# Residue replacements in a minibinder against a DUF1428 domain-containing protein

The starting design was an 80-residue helical minibinder directed at a DUF1428 domain-containing protein.

Target: MAKYVDGFVFVVPKDKIAQYKKMAEEGARVWMRYGALEYMECMGEDLVAKEMDGMKPLAFTEMAKAKPNETVWFSFIVYKSRKHRDEVNTKVMEEMNKQKEKYKDVSMPFDMERFAYGGFEVVVEG

Starting design: GRTEGAKQLAQMIKKATKEAKENGDITEEEKEEFIKKANDEEFDFKELIDLIFEVMGKMKKPGSPLLTMVQLFLIFLLVN

Folding the sequences together gives this model.
Amino acid sequence: MAKYVDGFVFVVPKDKIAQYKKMAEEGARVWMRYGALEYMECMGEDLVAKEMDGMKPLAFTEMAKAKPNETVWFSFIVYKSRKHRDEVNTKVMEEMNKQKEKYKDVSMPFDMERFAYGGFEVVVEG
Amino acid sequence: GRTEGAKQLAQMIKKATKEAKENGDITEEEKEEFIKKANDEEFDFKELIDLIFEVMGKMKKPGSPLLTMVQLFLIFLLVN
Repeated sequence: MAKYVDGFVFVVPKDKIAQYKKMAEEGARVWMRYGALEYMECMGEDLVAKEMDGMKPLAFTEMAKAKPNETVWFSFIVYKSRKHRDEVNTKVMEEMNKQKEKYKDVSMPFDMERFAYGGFEVVVEG
Repeated sequence: GRTEGAKQLAQMIKKATKEAKENGDITEEEKEEFIKKANDEEFDFKELIDLIFEVMGKMKKPGSPLLTMVQLFLIFLLVN
């Protein structure tokens, strides 16, 4: 069975990176606890698209519709299979439901209209 | 009015509800009821938390990228 990846491309305002990182650290603990193979939160570093021979490549900043005060993130969670992803998500759901009395009424530092997400089948592994 | 946190949670509920309907996990009547509750400003934050778990509980395949996004959102609400 092919490995499976949940993938995300989104933006975080520069002044909210520390706040987002706190969430990402807990997300990593939870997913790894329940058996994810990898959990990566990647902040864009070298995203300036350079023109070559009169052609400008499509940049991640364009794909994410990033504003000047925003960082672009490329984040992903790796699983053994599609079925394994479903098993992990079920366990995470159960954990989150057990804690429903602890959720705080705060706002996320993202624009949900620009939060891209999807599932990917691994077709080549190195 | 609603807090920004409650507005975001209501948006998540509506997204999850629409996916559940598209997957055939809920009826049109159930979808309309969930969306009505999500738009009802008399629902407080705690009631919206109960509602998102109710919607997610009706999804036959809880492992979706949208569900992962909702779960990450919930983690943010726990640590901040």

The binder's helix 4 lay against a largely nonpolar target surface including F8, M23, W31 and M96. Helix 3 rested on the target's stretch from M93 to D105, and helix 1 met the loop carrying target S107, M108 and M112. All structures and binding effects here came from computation, and none was measured.

## Trial 1: F45->E

The replacement F45->E was predicted to be damaging. In helix 3, the phenylalanine had rested on target Y103, K104 and D105. Glutamate kept only D105, placing like charges together. Lost packing and repulsion probably both contributed.

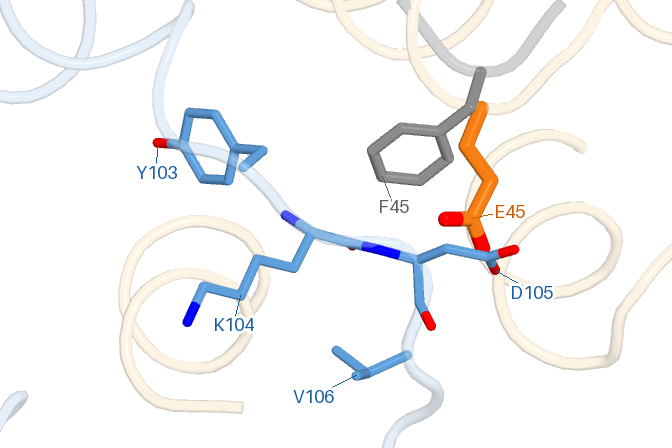
F45->E beside target Y103, K104 and D105, with the old side chain gray, the new one orange and target residues blue. These views use one predicted model apiece and draw its polar contacts as dashes; the description keeps to bonds found in a majority of the models.

## Trial 2: I49->V + P62->E + T68->V + F73->N

Predicted affinity held about level with I49->V + P62->E + T68->V + F73->N. In helix 4, valine at 68 kept target F8 and W31 but could not make threonine's hydrogen bonds to D6 and N89. Binder V49 retained target K100 and Y103, N73 added target F110, and the backbone of binder E62 bonded to target R82. Gains may have offset losses, and the starting design stayed.

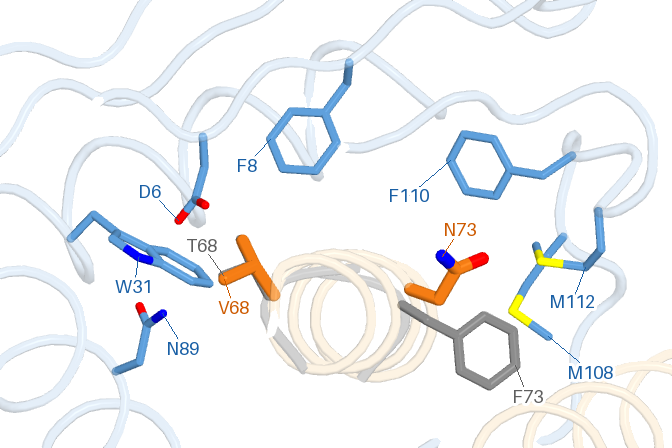
T68->V and F73->N with target D6, F8, W31, N89, M108 and F110.

## Trial 3: Q71->D

Q71->D was predicted to be tolerated, without any gain. This helix 4 residue gave up its hydrogen bonds to target N89, kept W31 and V92, and added M93 and M96. Those bonds therefore seemed dispensable, although the replacement was not kept.

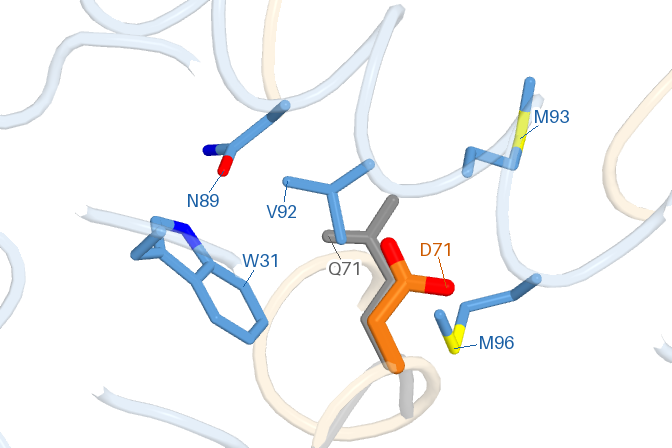
Q71->D among target W31, N89, V92, M93 and M96.

## Trial 4: E4->H + I49->E + G63->W + Q71->V

Predicted binding was far weaker with E4->H + I49->E + G63->W + Q71->V. No reliable binding arrangement emerged, so contacts could not explain the result. Charging binder position 49, which had packed on target K100 and Y103, or crowding the loop at binder position 63 were possible causes.

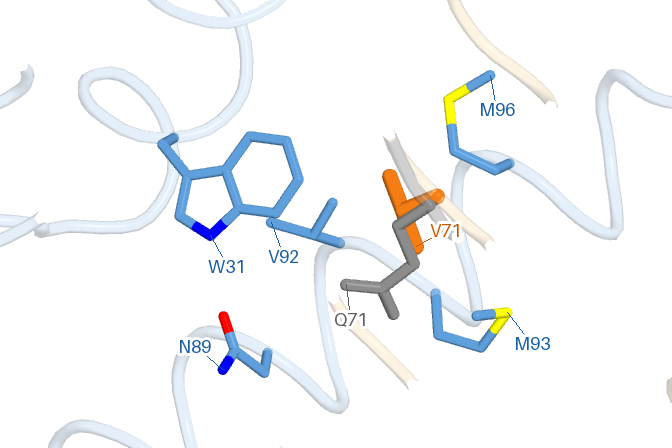
Q71->V with target W31, N89, V92, M93 and M96.

## Trial 5: F76->Y

With F76->Y, predicted affinity rose. The helix 4 ring kept target Q19, M23, M108 and P109, while exchanging V106 and S107 for F110. Nearby, binder F73 gained target F110 and M112, and binder L72 gained target M23. The new hydroxyl showed no hydrogen bond, so the benefit may have come from repacking. This became the best design so far.

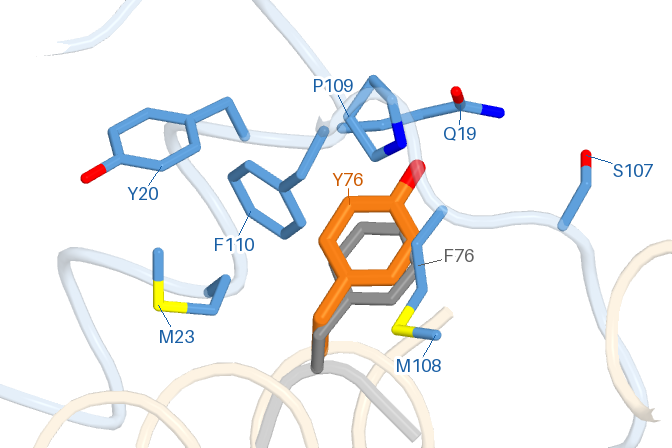
F76->Y with target Q19, M23, M108, P109 and F110.

## Trial 6: M56->S + P65->V + L74->K + Y76->W

The design carrying M56->S + P65->V + L74->K + Y76->W was predicted to bind far worse. It had no dependable placement on the target. Lysine put a charge where binder L74 had met target Y103, and tryptophan enlarged an already well-surrounded ring, but no individual cause could be identified.

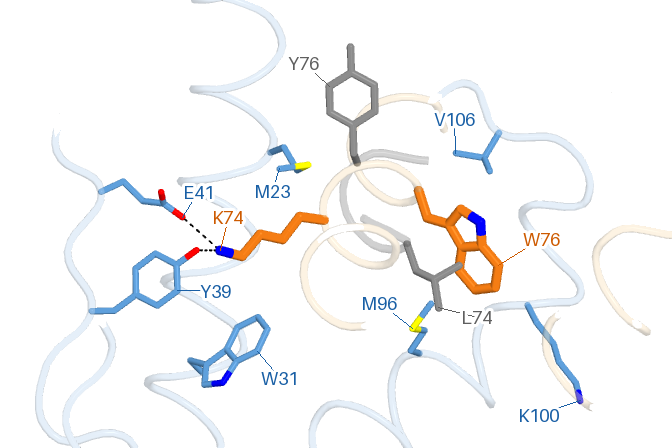
Y76->W and L74->K with target M23, W31, Y39, M96 and K100.

## Trial 7: K15->F + T68->V + Y76->L + V79->L

The modelled interface deteriorated with K15->F + T68->V + Y76->L + V79->L. Leucine at 76 kept only target M23 and M108, and binder L79 lacked the backbone hydrogen bond to target K22. Binder V68 again lost threonine's hydrogen bonds, while F15 moved from target M112 to Y117. The weakened anchoring of helix 4's end was one plausible cause.

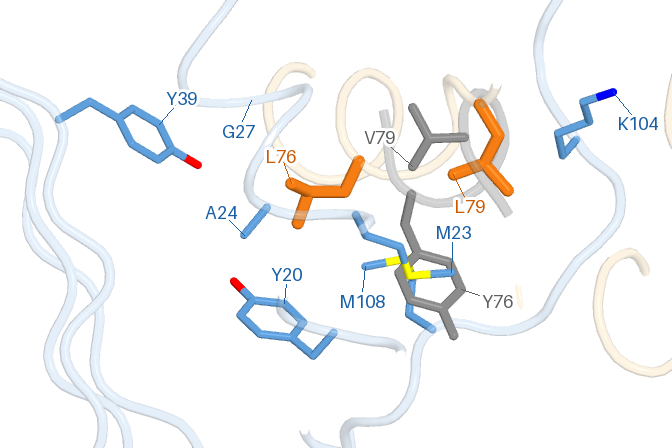
Y76->L and V79->L near target Y20, M23, K104 and M108.

## Trial 8: K61->P + S64->G + Q71->L + L72->F

K61->P + S64->G + Q71->L + L72->F was predicted to be advantageous. In helix 4, L71 traded a hydrogen bond to target N89 for packing on M96, keeping W31, V92 and M93, a nonpolar setting suited to leucine. The larger F72 kept target F8, M23, W31 and Y39 and also reached I77.

In the preceding binder loop, P61 settled on target D86, and the G64 backbone bonded to target R85, as did binder T68. Fuller packing and a better-seated loop may both have helped, though their shares were not separable. All four replacements joined Y76 in the best design so far.

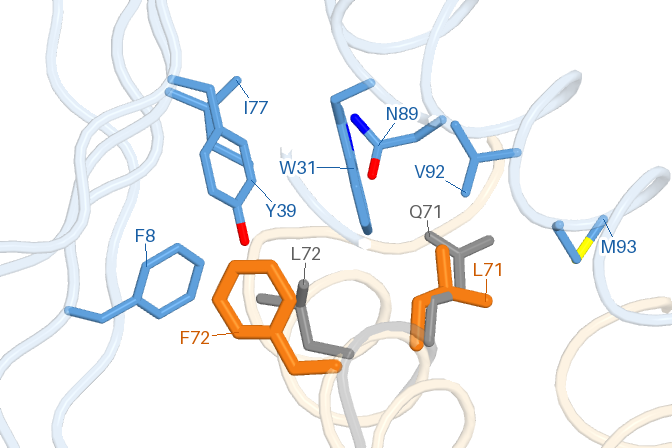
L72->F and Q71->L with target F8, W31, Y39, I77, V92 and M93.

## Trial 9: M12->Y + I49->V + G64->K + L66->M

Predicted affinity fell with M12->Y + I49->V + G64->K + L66->M. Binder V49 and M66 kept their predecessors' partners, and Y12 added target M108. Lysine at 64 made no lasting contact, and the hydrogen bonds from binder positions 64 and 68 to target R85 disappeared. The loop may have needed glycine's backbone freedom to approach that arginine.

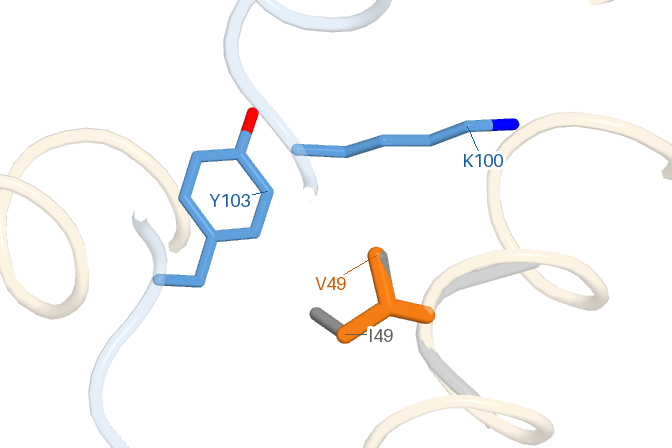
I49->V beside target K100 and Y103.

## Trial 10: F43->T + T68->V + M69->P + L71->S

Weaker binding was predicted for F43->T + T68->V + M69->P + L71->S. The small serine at 71 kept only target W31, and valine at 68 lost the hydrogen bonds to target D6, R85 and N89. Binder P69 still met target F115 and Y117, although proline can distort a helix. Binder position 43 remained off the interface.

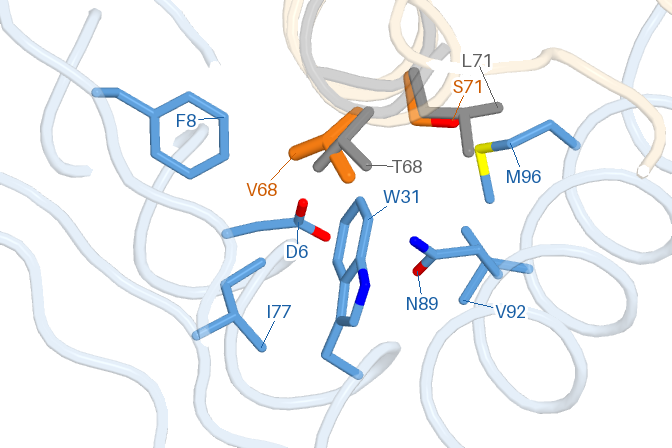
T68->V and L71->S with target D6, F8, W31, N89, V92 and M96.

## Trial 11: M12->F

On its own, M12->F was predicted to be damaging. The ring still met target M112, but its helix 1 neighbours E4, Q11 and K15 lost target S107, M112 and Y117, respectively. Binder E19 gained a hydrogen bond to target Y117. A rigid ring perhaps seated this helix less well than flexible methionine.

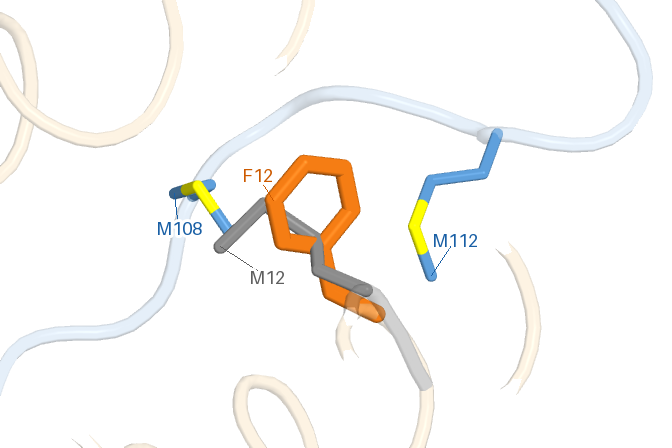
M12->F beside target M108 and M112.

## Trial 12: Q8->H + E19->M + F45->Y + P65->M

Predicted affinity fell sharply with Q8->H + E19->M + F45->Y + P65->M. Binder Y45 bonded to the target's K104 backbone but lost Y103. Binder H8 kept its bond to the target's M108 backbone, M19 packed on target Y117, and M65 retained target Y117 and G118. Some helix 1 contacts vanished, but these modest changes did not explain so large a drop.

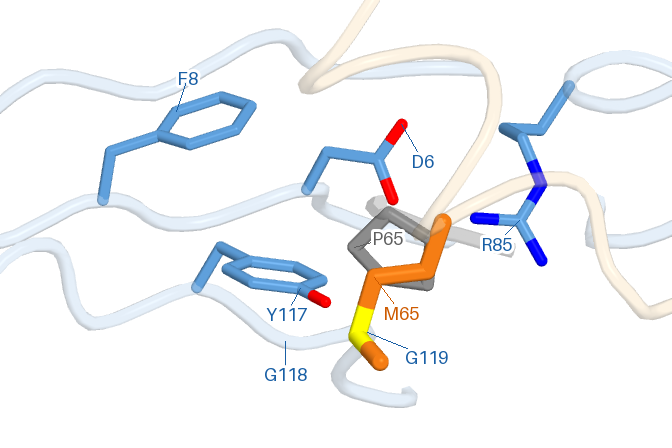
P65->M near target R85, Y117, G118 and G119.

## Trial 13: M12->F + P61->I + F72->Q + Y76->F

M12->F + P61->I + F72->Q + Y76->F was predicted to bind worse. Glutamine at 72 formed a hydrogen bond to target Y39 but left F8 and I77, probably a poor trade in a nonpolar pocket. Binder I61 kept target D86, while F76 lost target F110. Phenylalanines at 12 and 76 had each fared worse in single comparisons, so position 72 could not take the blame alone.

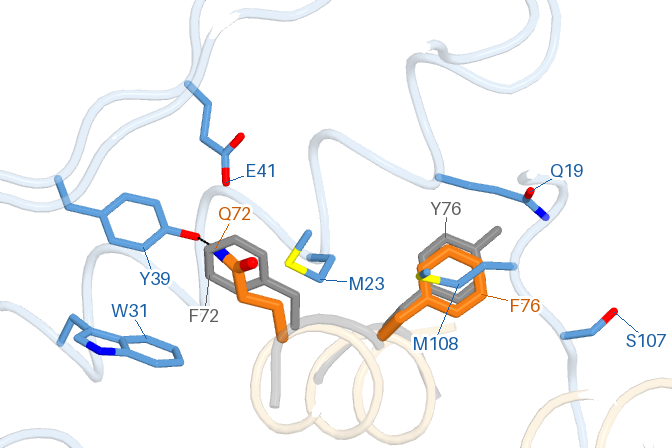
Y76->F and F72->Q with target Q19, M23, W31, Y39 and M108.

## Trial 14: F43->L

Predicted binding was essentially unchanged by F43->L. Neither side chain in this binder loop held a persistent target contact, which probably explained the indifference. The replacement was not carried forward.

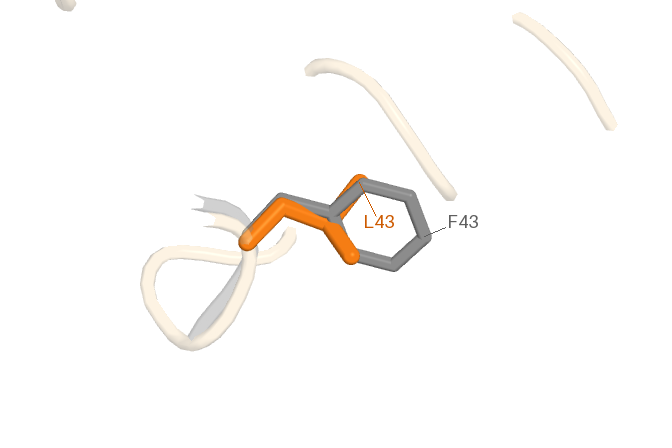
F43->L, with no target residue near enough to be drawn.

## Trial 15: M12->Y + F45->M + M69->P + V79->I

For M12->Y + F45->M + M69->P + V79->I, the modelled interface deteriorated. Methionine at 45 lost target Y103 and K104, and binder I49 and F53 both left target K100, suggesting a loosened helix 3. Binder I79 kept its packing but lost the backbone bond to target K22. Binder Y12 and P69 retained their predecessors' partners.

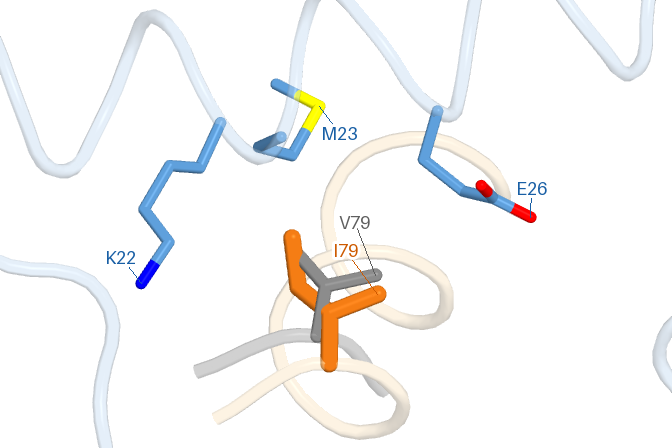
V79->I beside target K22, M23 and E26.

## Trial 16: L77->W

Predicted binding was weaker with L77->W. Tryptophan in helix 4 kept leucine's packing on target Y103, V106 and M108 and its backbone bond to K104, and added a hydrogen bond to the V106 backbone. Binder K15 exchanged target Y117 for a salt bridge with E113. The contacts did not explain the decline, though the bulky ring may have strained the fit.

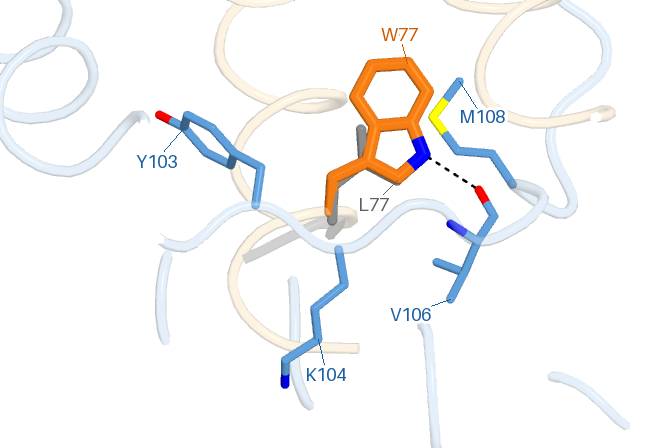
L77->W with target Y103, K104, V106 and M108.

## The resulting design and what the target favors

The best design overall came from trial 8 and carried K61->P + S64->G + Q71->L + L72->F + F76->Y. It was predicted to bind far better than the starting design, with a confidently modelled interface.

Final design: GRTEGAKQLAQMIKKATKEAKENGDITEEEKEEFIKKANDEEFDFKELIDLIFEVMGKMKPPGGPLLTMVLFFLIYLLVN

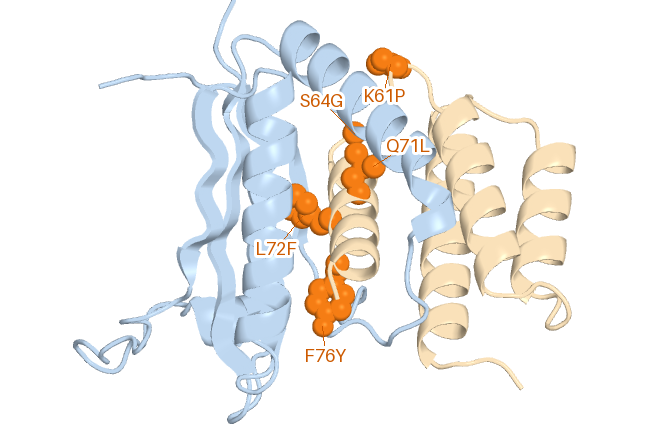
The whole final complex, with the target pale blue, the binder pale orange and side chains differing from the start as orange spheres.

The predictions favored a closely fitted, mostly nonpolar helix 4. Tyrosine at binder position 76, against target M23 and the M108 to F110 loop, was the only individually demonstrated gain. As a group, the predictions also favored L71 against target V92, M93 and M96, F72 among target F8, W31, Y39 and I77, and binder P61 and G64 beside target D86 and R85. Binder T68 supplied hydrogen bonds to target D6, R85 and N89, although valine had been tolerated in one early combination.

Around this core, the predictions favored keeping binder F45 on target Y103, M12 on target M112, and L77 beside target V106. They argued against an acid facing target D105, an aromatic ring at binder position 12 and tryptophan at 77. Small or polar residues replacing binder L71 and F72 also looked unfavorable, though only in combinations. An added hydrogen bond was no guarantee of stronger predicted binding.